Mutating a minibinder against an archaeal lipoate–protein ligase

The target is lipoate–protein ligase from an Altiarchaeales archaeon, possibly a single domain of it.

Target sequence: MEFQEVKMLSSNYKSSGGLIRIRADIQENKINDIMITGDFFIFPDSRIEEIENALEGKELNLDEIRNTIDEILKDSQSTLETEDFVNAIAGLQQEKLAE

Starting binder: RVLAEQEVEILGVRYRLTFRRSGSRYISALRRLDGDDDDDNDPDYQANGHPERLIEPLGPNRYRFPIDLSLPGPDYVTVPVTVTVQ

In silico complex, binder last:
């Protein structure tokens, strides 16, 4: 284990379809690591991992992220919509600014 | 395949918890056990997905992780739950 702690930003977004909990390591406005958890329904549930994988290494740009998530959620069944995930990710920007 | 199935109580409500693996994640699903007094806007089934790295080992076949449970409006609770896998 490295001696330095990796700082994870966090966002908890409650939508009508459930709670989206995001933890992310953002460095120089890039998503080095991201974990999406929470209380919601999505099928297939592999789509959450696809979102995490697609965002890793990307710049924290909400318009690009919206397009990526929209494509991944195509043909899925969920209590959530693309904008719910975008809103949750936008919460990371608020925490980033507060330091 | 179900790795653990057990009863839990959250905020005075009894649930059947099932714990299973799906890909690189674990799924904890809660099904309410108490009778038919349910609010129609409050479903009997809720599920949480857990990346493996967020599962805390407590000993042989015992694991702890947080469960988020949605409440009406903007509210939710998060409670730690421990499962025993056989």
């Amino acid at each position: 284990m490295e001696f330095q702690e990796v700082k994870m930003l966090s966002s908890n977004y409650k939508s009508s379809g459930g709670l989206i909990r995001i933890r992310a390591d953002i460095q120089e406005n890039k998503i080095n690591d991201i974990m999406i958890t929470g209380d919601f329904f999505i099928f297939p549930d592999s789509r959450i991992e696809e979102i995490e994988n697609a965002l890793e290494g990307k710049e924290l740009n909400l318009d690009e992220i919206r397009n990526t998530i929209d494509e991944i959620l195509k043909d899925s069944q969920s209590t959530l919509e693309t904008e719910d995930f975008v809103n949750a990710i936008a919460g990371l920007q608020q925490e980033k600014l507060a330091e | 395949r179900v790795l653990a199935e057990q009863e839990v109580e959250i905020l005075g409500v009894r649930y059947r918890l099932t714990f299973r693996r799906s890909g690189s994640r674990y799924i904890s699903a809660l099904r309410r056990l108490d009778g038919d007094d349910d609010d129609d806007n409050d479903p009997d089934y809720q599920a949480n997905g857990h990346p493996e790295r967020l599962i805390e080992p407590l000993g042989p076949n015992r694991y702890r992780f947080p469960i988020d449970l949605s409440l009406p409006g903007p509210d939710y609770v998060t409670v730690p739950v421990t499962v025993t896998v056989q």

Nothing here is measured in an assay; all structures and effects on binding are a model's predictions.

1. Is the binder mutation Y76->F a gain or a loss for binding? Prediction: seemingly a loss. Y76, on a binder strand, lies against the target's N12 and L19 and hydrogen-bonds to N12. Phenylalanine keeps the packing but lacks the hydroxyl, so the missing bond is the likely cost. The starting binder remains the parent sequence.

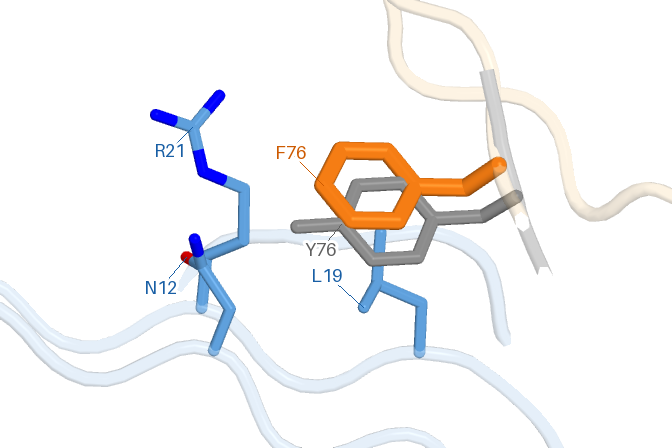
Y76->F near target N12, L19 and R21, with the old side chain gray, the new one orange and target residues blue. Here and below, any dashes link polar atoms that lie close in one sampled model; a bond that most other predictions lack is treated as absent in the text.

2. Does Y76->N leave binding intact? Prediction: no, it impairs binding severely. The model cannot place this candidate reliably on the target. Asparagine can hydrogen-bond, but it is short and has no ring, so it probably replaces neither tyrosine's reach to target N12 nor its cover of target L19.

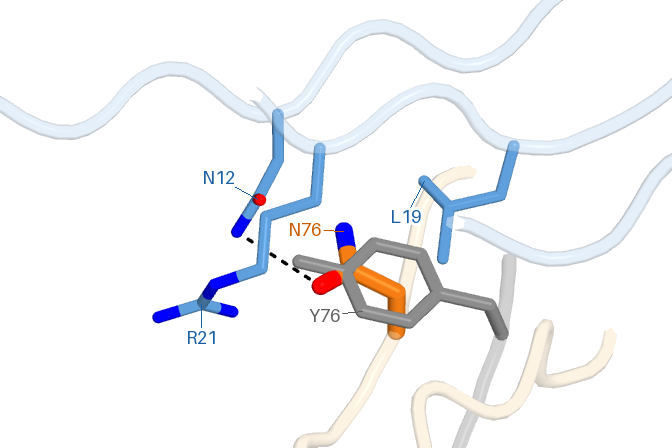
Y76->N near target N12, L19 and R21.

3. Is R25->Q likely to hurt the interaction with the target? Prediction: yes, badly. From its strand, binder R25 hydrogen-bonds to the backbone of target I36 and forms a salt bridge with E52 on a target helix. With glutamine, no dependable binding arrangement emerges. A shorter, neutral side chain presumably cannot tie these sites together.

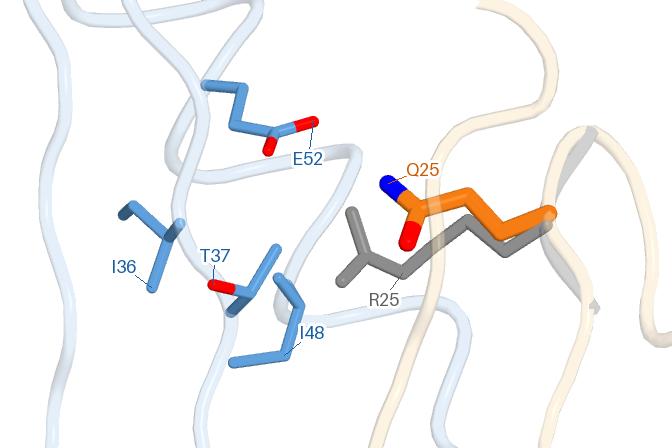
R25->Q laid onto the parent's pose, with target I36, T37, I48 and E52.

4. How does Q46->L + N48->K + P74->Q alter the way the binder recognises the target? Prediction: recognition worsens sharply. In the parent sequence, loop residue Q46 rests against target D39, strand residue N48 grazes target G38 and D39, and loop residue P74 brushes target K14. The candidate's placement is uncertain, and no single mutation can be blamed.

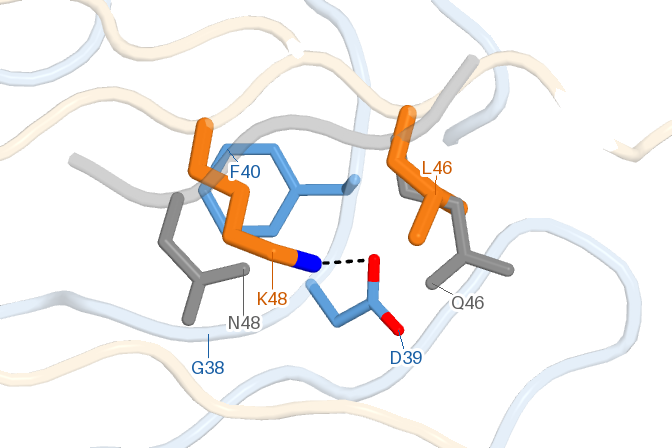
Q46->L + N48->K near target G38, D39 and F40.

5. Does R25->F help or hurt? Prediction: it hurts greatly. Again the model finds no convincing complex. Phenylalanine offers bulk, but neither a charge for target E52 nor a donor for the backbone of target I36, which suggests that size cannot stand in for arginine's polar tip.

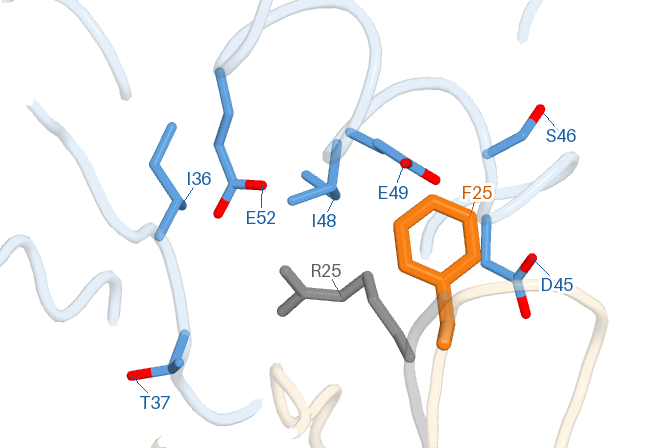
R25->F laid onto the parent's pose, with target residues including I36, I48, E49 and E52.

6. Would you call D68->Q a gain or a loss for binding? Prediction: seemingly a large loss. Binder D68 sits on a strand, touching target L19 and G38 and forming a salt bridge with target R21. The glutamine candidate has no trustworthy docked position. Losing the negative charge is a plausible cause, although the extra length may also matter.

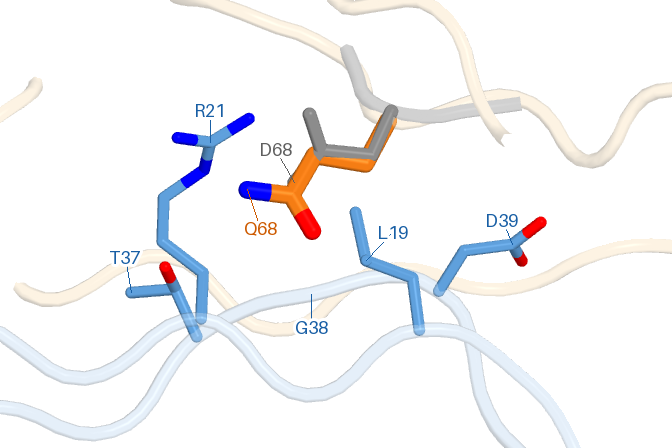
D68->Q laid onto the parent's pose, with target L19, R21, T37, G38 and D39.

7. Does R53->K leave binding intact? Prediction: no, it impairs binding. R53, in a binder loop, forms a salt bridge with target D33 and leans on target M35. Lysine keeps the M35 contact but loses the bridge despite its positive charge. Arginine's longer reach and broader tip appear to matter.

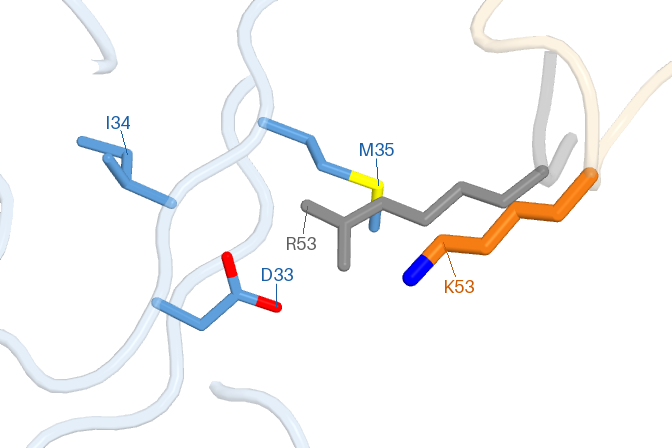
R53->K near target D33, I34 and M35.

8. Is G49->N likely to hurt the interaction? Prediction: no, it probably stays about the same. Binder G49, on a strand, only skims target T37 and G38. Asparagine adds faint contact with target D45 and I48. Meanwhile binder Q46 gains contact with target F40, and binder D68 trades packing against target G38 for R21. There seems to be room for a side chain, but this one grips little and is not kept.

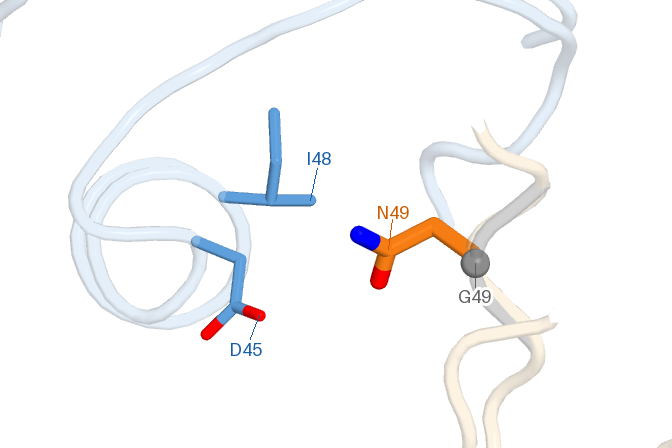
G49->N near target D45 and I48.

9. How does G49->T alter recognition of the target? Prediction: recognition improves. Where glycine hardly makes contact, threonine settles against target T37 and F40. Binder Q46 also meets target F40 and hydrogen-bonds to the backbone of target D39. Threonine's branched side chain favors strands and carries a methyl group, which may explain why it fits more snugly than asparagine. This candidate becomes the parent sequence.

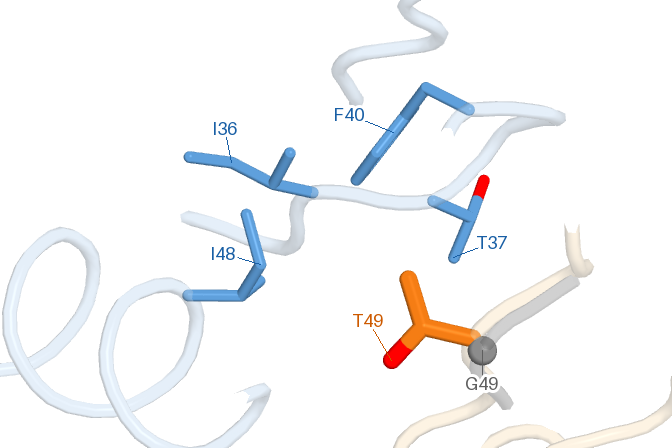
G49->T near target I36, T37, F40 and I48.

10. Does F19->L + Q46->Y + A47->E help or hurt? Prediction: it helps. Binder strand position 19 has no lasting target contact before or after. Y46 gives up glutamine's contact with target F40 and its bond to target D39, which it now only grazes. E47 keeps alanine's backbone pairing with target F40 and adds contact with target F41, though it sits near the like-charged target D45.

Elsewhere, binder T49 pairs backbones with target G38, the backbone of binder S24 bonds to target E49, and binder R25 meets target I48, while binder P51 leaves target M35. No single mutation can take the credit. All three pass into the new parent sequence.

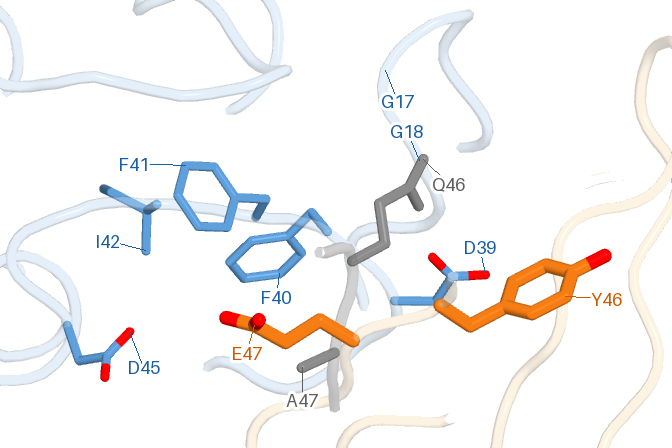
Q46->Y + A47->E near target residues including D39, F40, F41 and D45.

11. Is D68->K a gain or a loss for binding? Prediction: seemingly a heavy loss. Binder D68 now nestles against target L19, R21 and D39, still salt-bridged to R21. With lysine, the model cannot settle on a complex. A positive charge would be expected to repel that arginine, and together with the glutamine result this points to a need for an acid here.

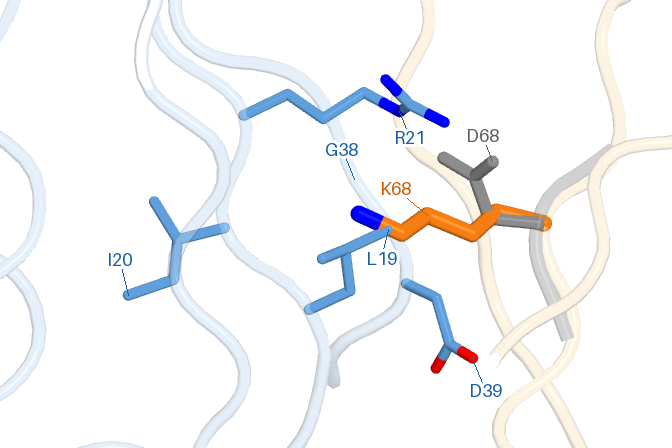
D68->K laid onto the parent's pose, with target residues including L19, R21 and D39.

12. Does R25->Y leave binding intact? Prediction: no, it impairs binding severely. Tyrosine lies along target I48, E49 and E52 and hydrogen-bonds to E52, but arginine's salt bridge and its bond to the target I36 backbone are gone. Binder S24 also loses its backbone bond to target E49, and binder T49 its packing with target T37. As with glutamine and phenylalanine, a neutral residue seems unable to do arginine's job.

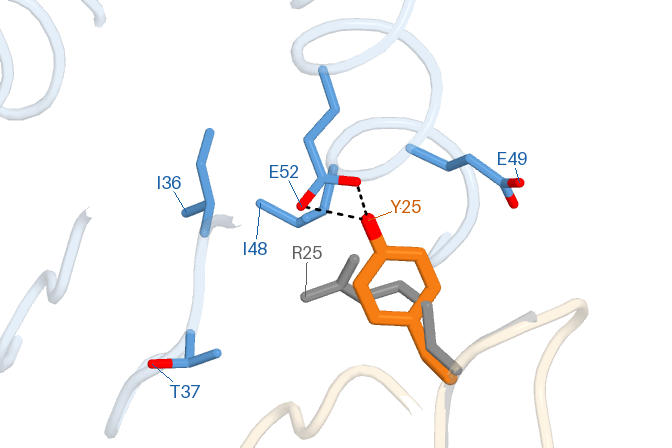
R25->Y near target I36, T37, I48, E49 and E52.

13. Is L54->E likely to hurt the interaction? Prediction: yes, it likely does. L54, in a binder loop, rests on target M35. Glutamate touches target T37 instead, and binder P51 picks up contact with M35. That apparently does not make up for losing a good hydrophobic match between leucine and methionine.

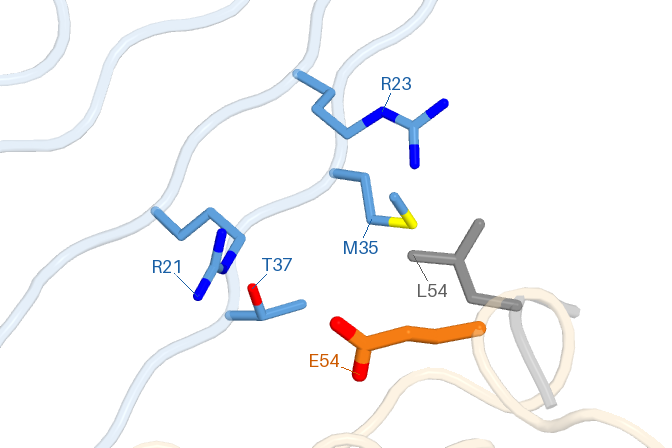
L54->E near target R21, R23, M35 and T37.

14. How does G73->D alter recognition of the target? Prediction: recognition is essentially unchanged. G73, in a binder loop, bonds through its backbone to target K14. Aspartate instead forms a salt bridge with K14, touches target S15 and bonds to the backbone of target S16, while binder D75 loses its backbone bond to K14. The gains and losses may cancel, and the parent sequence stays.

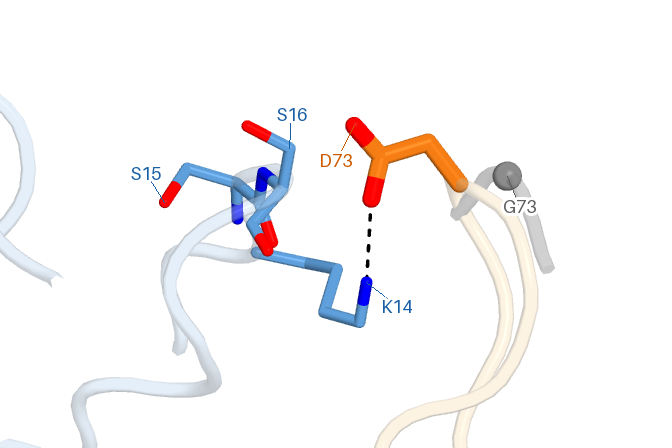
G73->D near target K14, S15 and S16.

15. Does D75->E help or hurt? Prediction: neither. Both acids at this binder strand position hydrogen-bond to target K14 through the backbone, so side-chain length plausibly matters little. A new contact between binder L54 and target R23 brings no clear benefit, and the mutation is not kept.

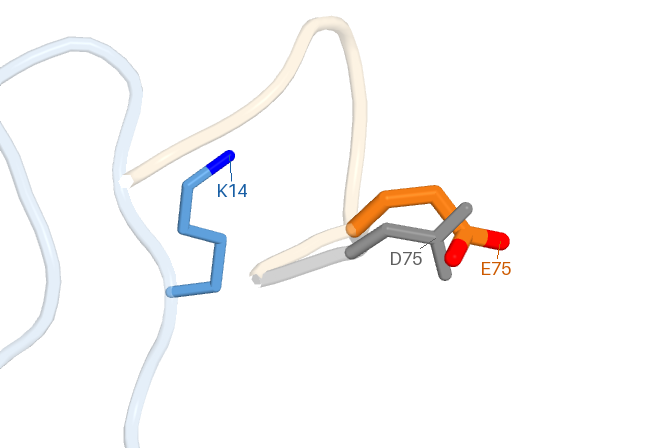
D75->E near target K14.

16. Would you expect E47->R to be a gain or a loss for binding? Prediction: seemingly a wash. On the binder strand, arginine keeps the backbone pairing with target F40 and the contact with target F41, and turns the like-charge encounter with target D45 into a salt bridge. It adds a backbone bond to target D39, which binder Y46 also leans on. These favorable-looking contacts do not explain the flat result. Binder E47 stays.

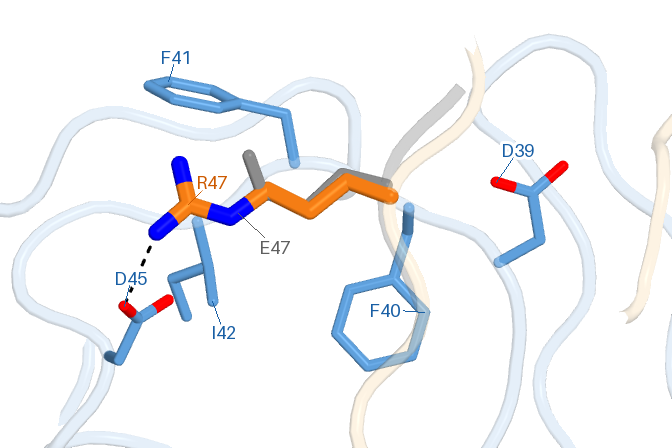
E47->R near target D39, F40, F41, I42 and D45.

17. Does R20->I leave binding intact? Prediction: no, it impairs binding. In the parent sequence, strand residue R20 forms a salt bridge with target D45, whereas isoleucine makes no persistent target contact. Binder S22 gains a hydrogen bond to that aspartate and binder E47 no longer crowds it, but neither change seems to repay the lost charge pair.

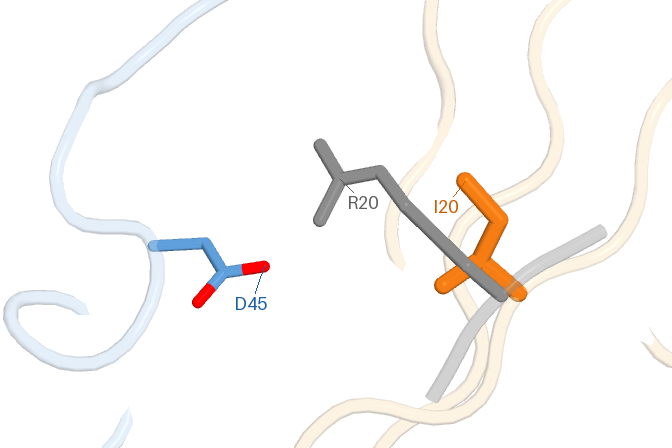
R20->I near target D45.

18. Is Y45->P likely to hurt the interaction? Prediction: no, it should help. Y45, in a binder loop, has no stable target contact, while proline sits against target F41. Next to it, binder Y46 now hydrogen-bonds to the backbones of target S16 and G17, and binder S22 bonds to target D45. Binder S24 and T49 lose their backbone bonds to target E49 and G38 respectively, and binder N48 stops packing against target D39. Proline restricts the backbone and may hold the loop in a shape that suits Y46. The mutation is kept.

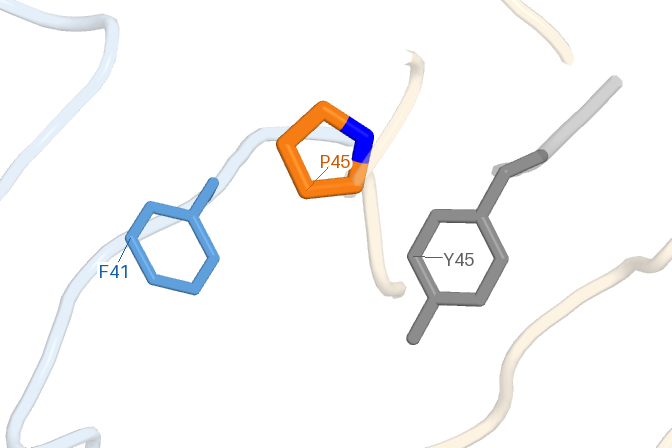
Y45->P near target F41, with the old binder laid onto the new pose.

This last candidate is the best overall. It carries F19->L + Y45->P + Q46->Y + A47->E + G49->T, has a confidently modelled interface, and is predicted to bind far better than the starting binder.

Final binder: RVLAEQEVEILGVRYRLTLRRSGSRYISALRRLDGDDDDDNDPDPYENTHPERLIEPLGPNRYRFPIDLSLPGPDYVTVPVTVTVQ

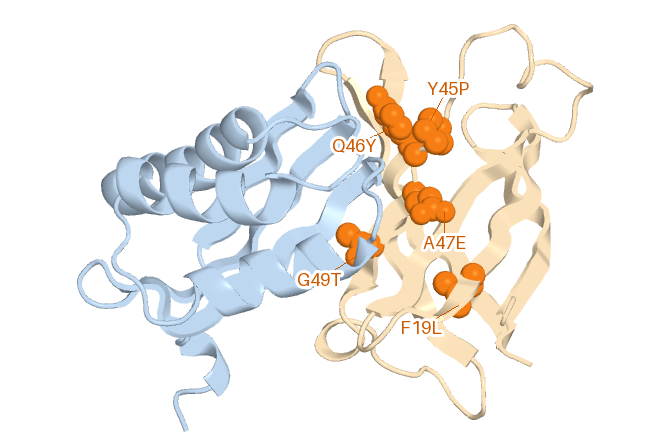
The final complex, with the target pale blue, the binder pale orange and side chains that differ from the start as orange spheres.

What does this target want from a binder? The predictions favor, above all, arginine at binder position 25 to link target I36 and E52, aspartate at 68 facing target R21, and tyrosine at 76, with a ring for target L19 and a hydroxyl for target N12. They also favor arginines at binder positions 20 and 53 for target D45 and D33, and hydrophobic leucine at 54 for target M35.

Around the target's T37 to F41 stretch, they favor backbone pairing from binder position 47, threonine at 49 against target T37 and F40, and proline at 45 against target F41, with the neighboring binder Y46 reaching target S16 and G17. Binder positions 47, 73 and 75, which bond through the backbone, tolerate the alternatives tried. The changes to avoid, on these predictions, are neutralizing or reversing the key charges, swapping binder R53 for lysine, stripping the ring or hydroxyl from binder Y76, and putting an acid in place of binder L54.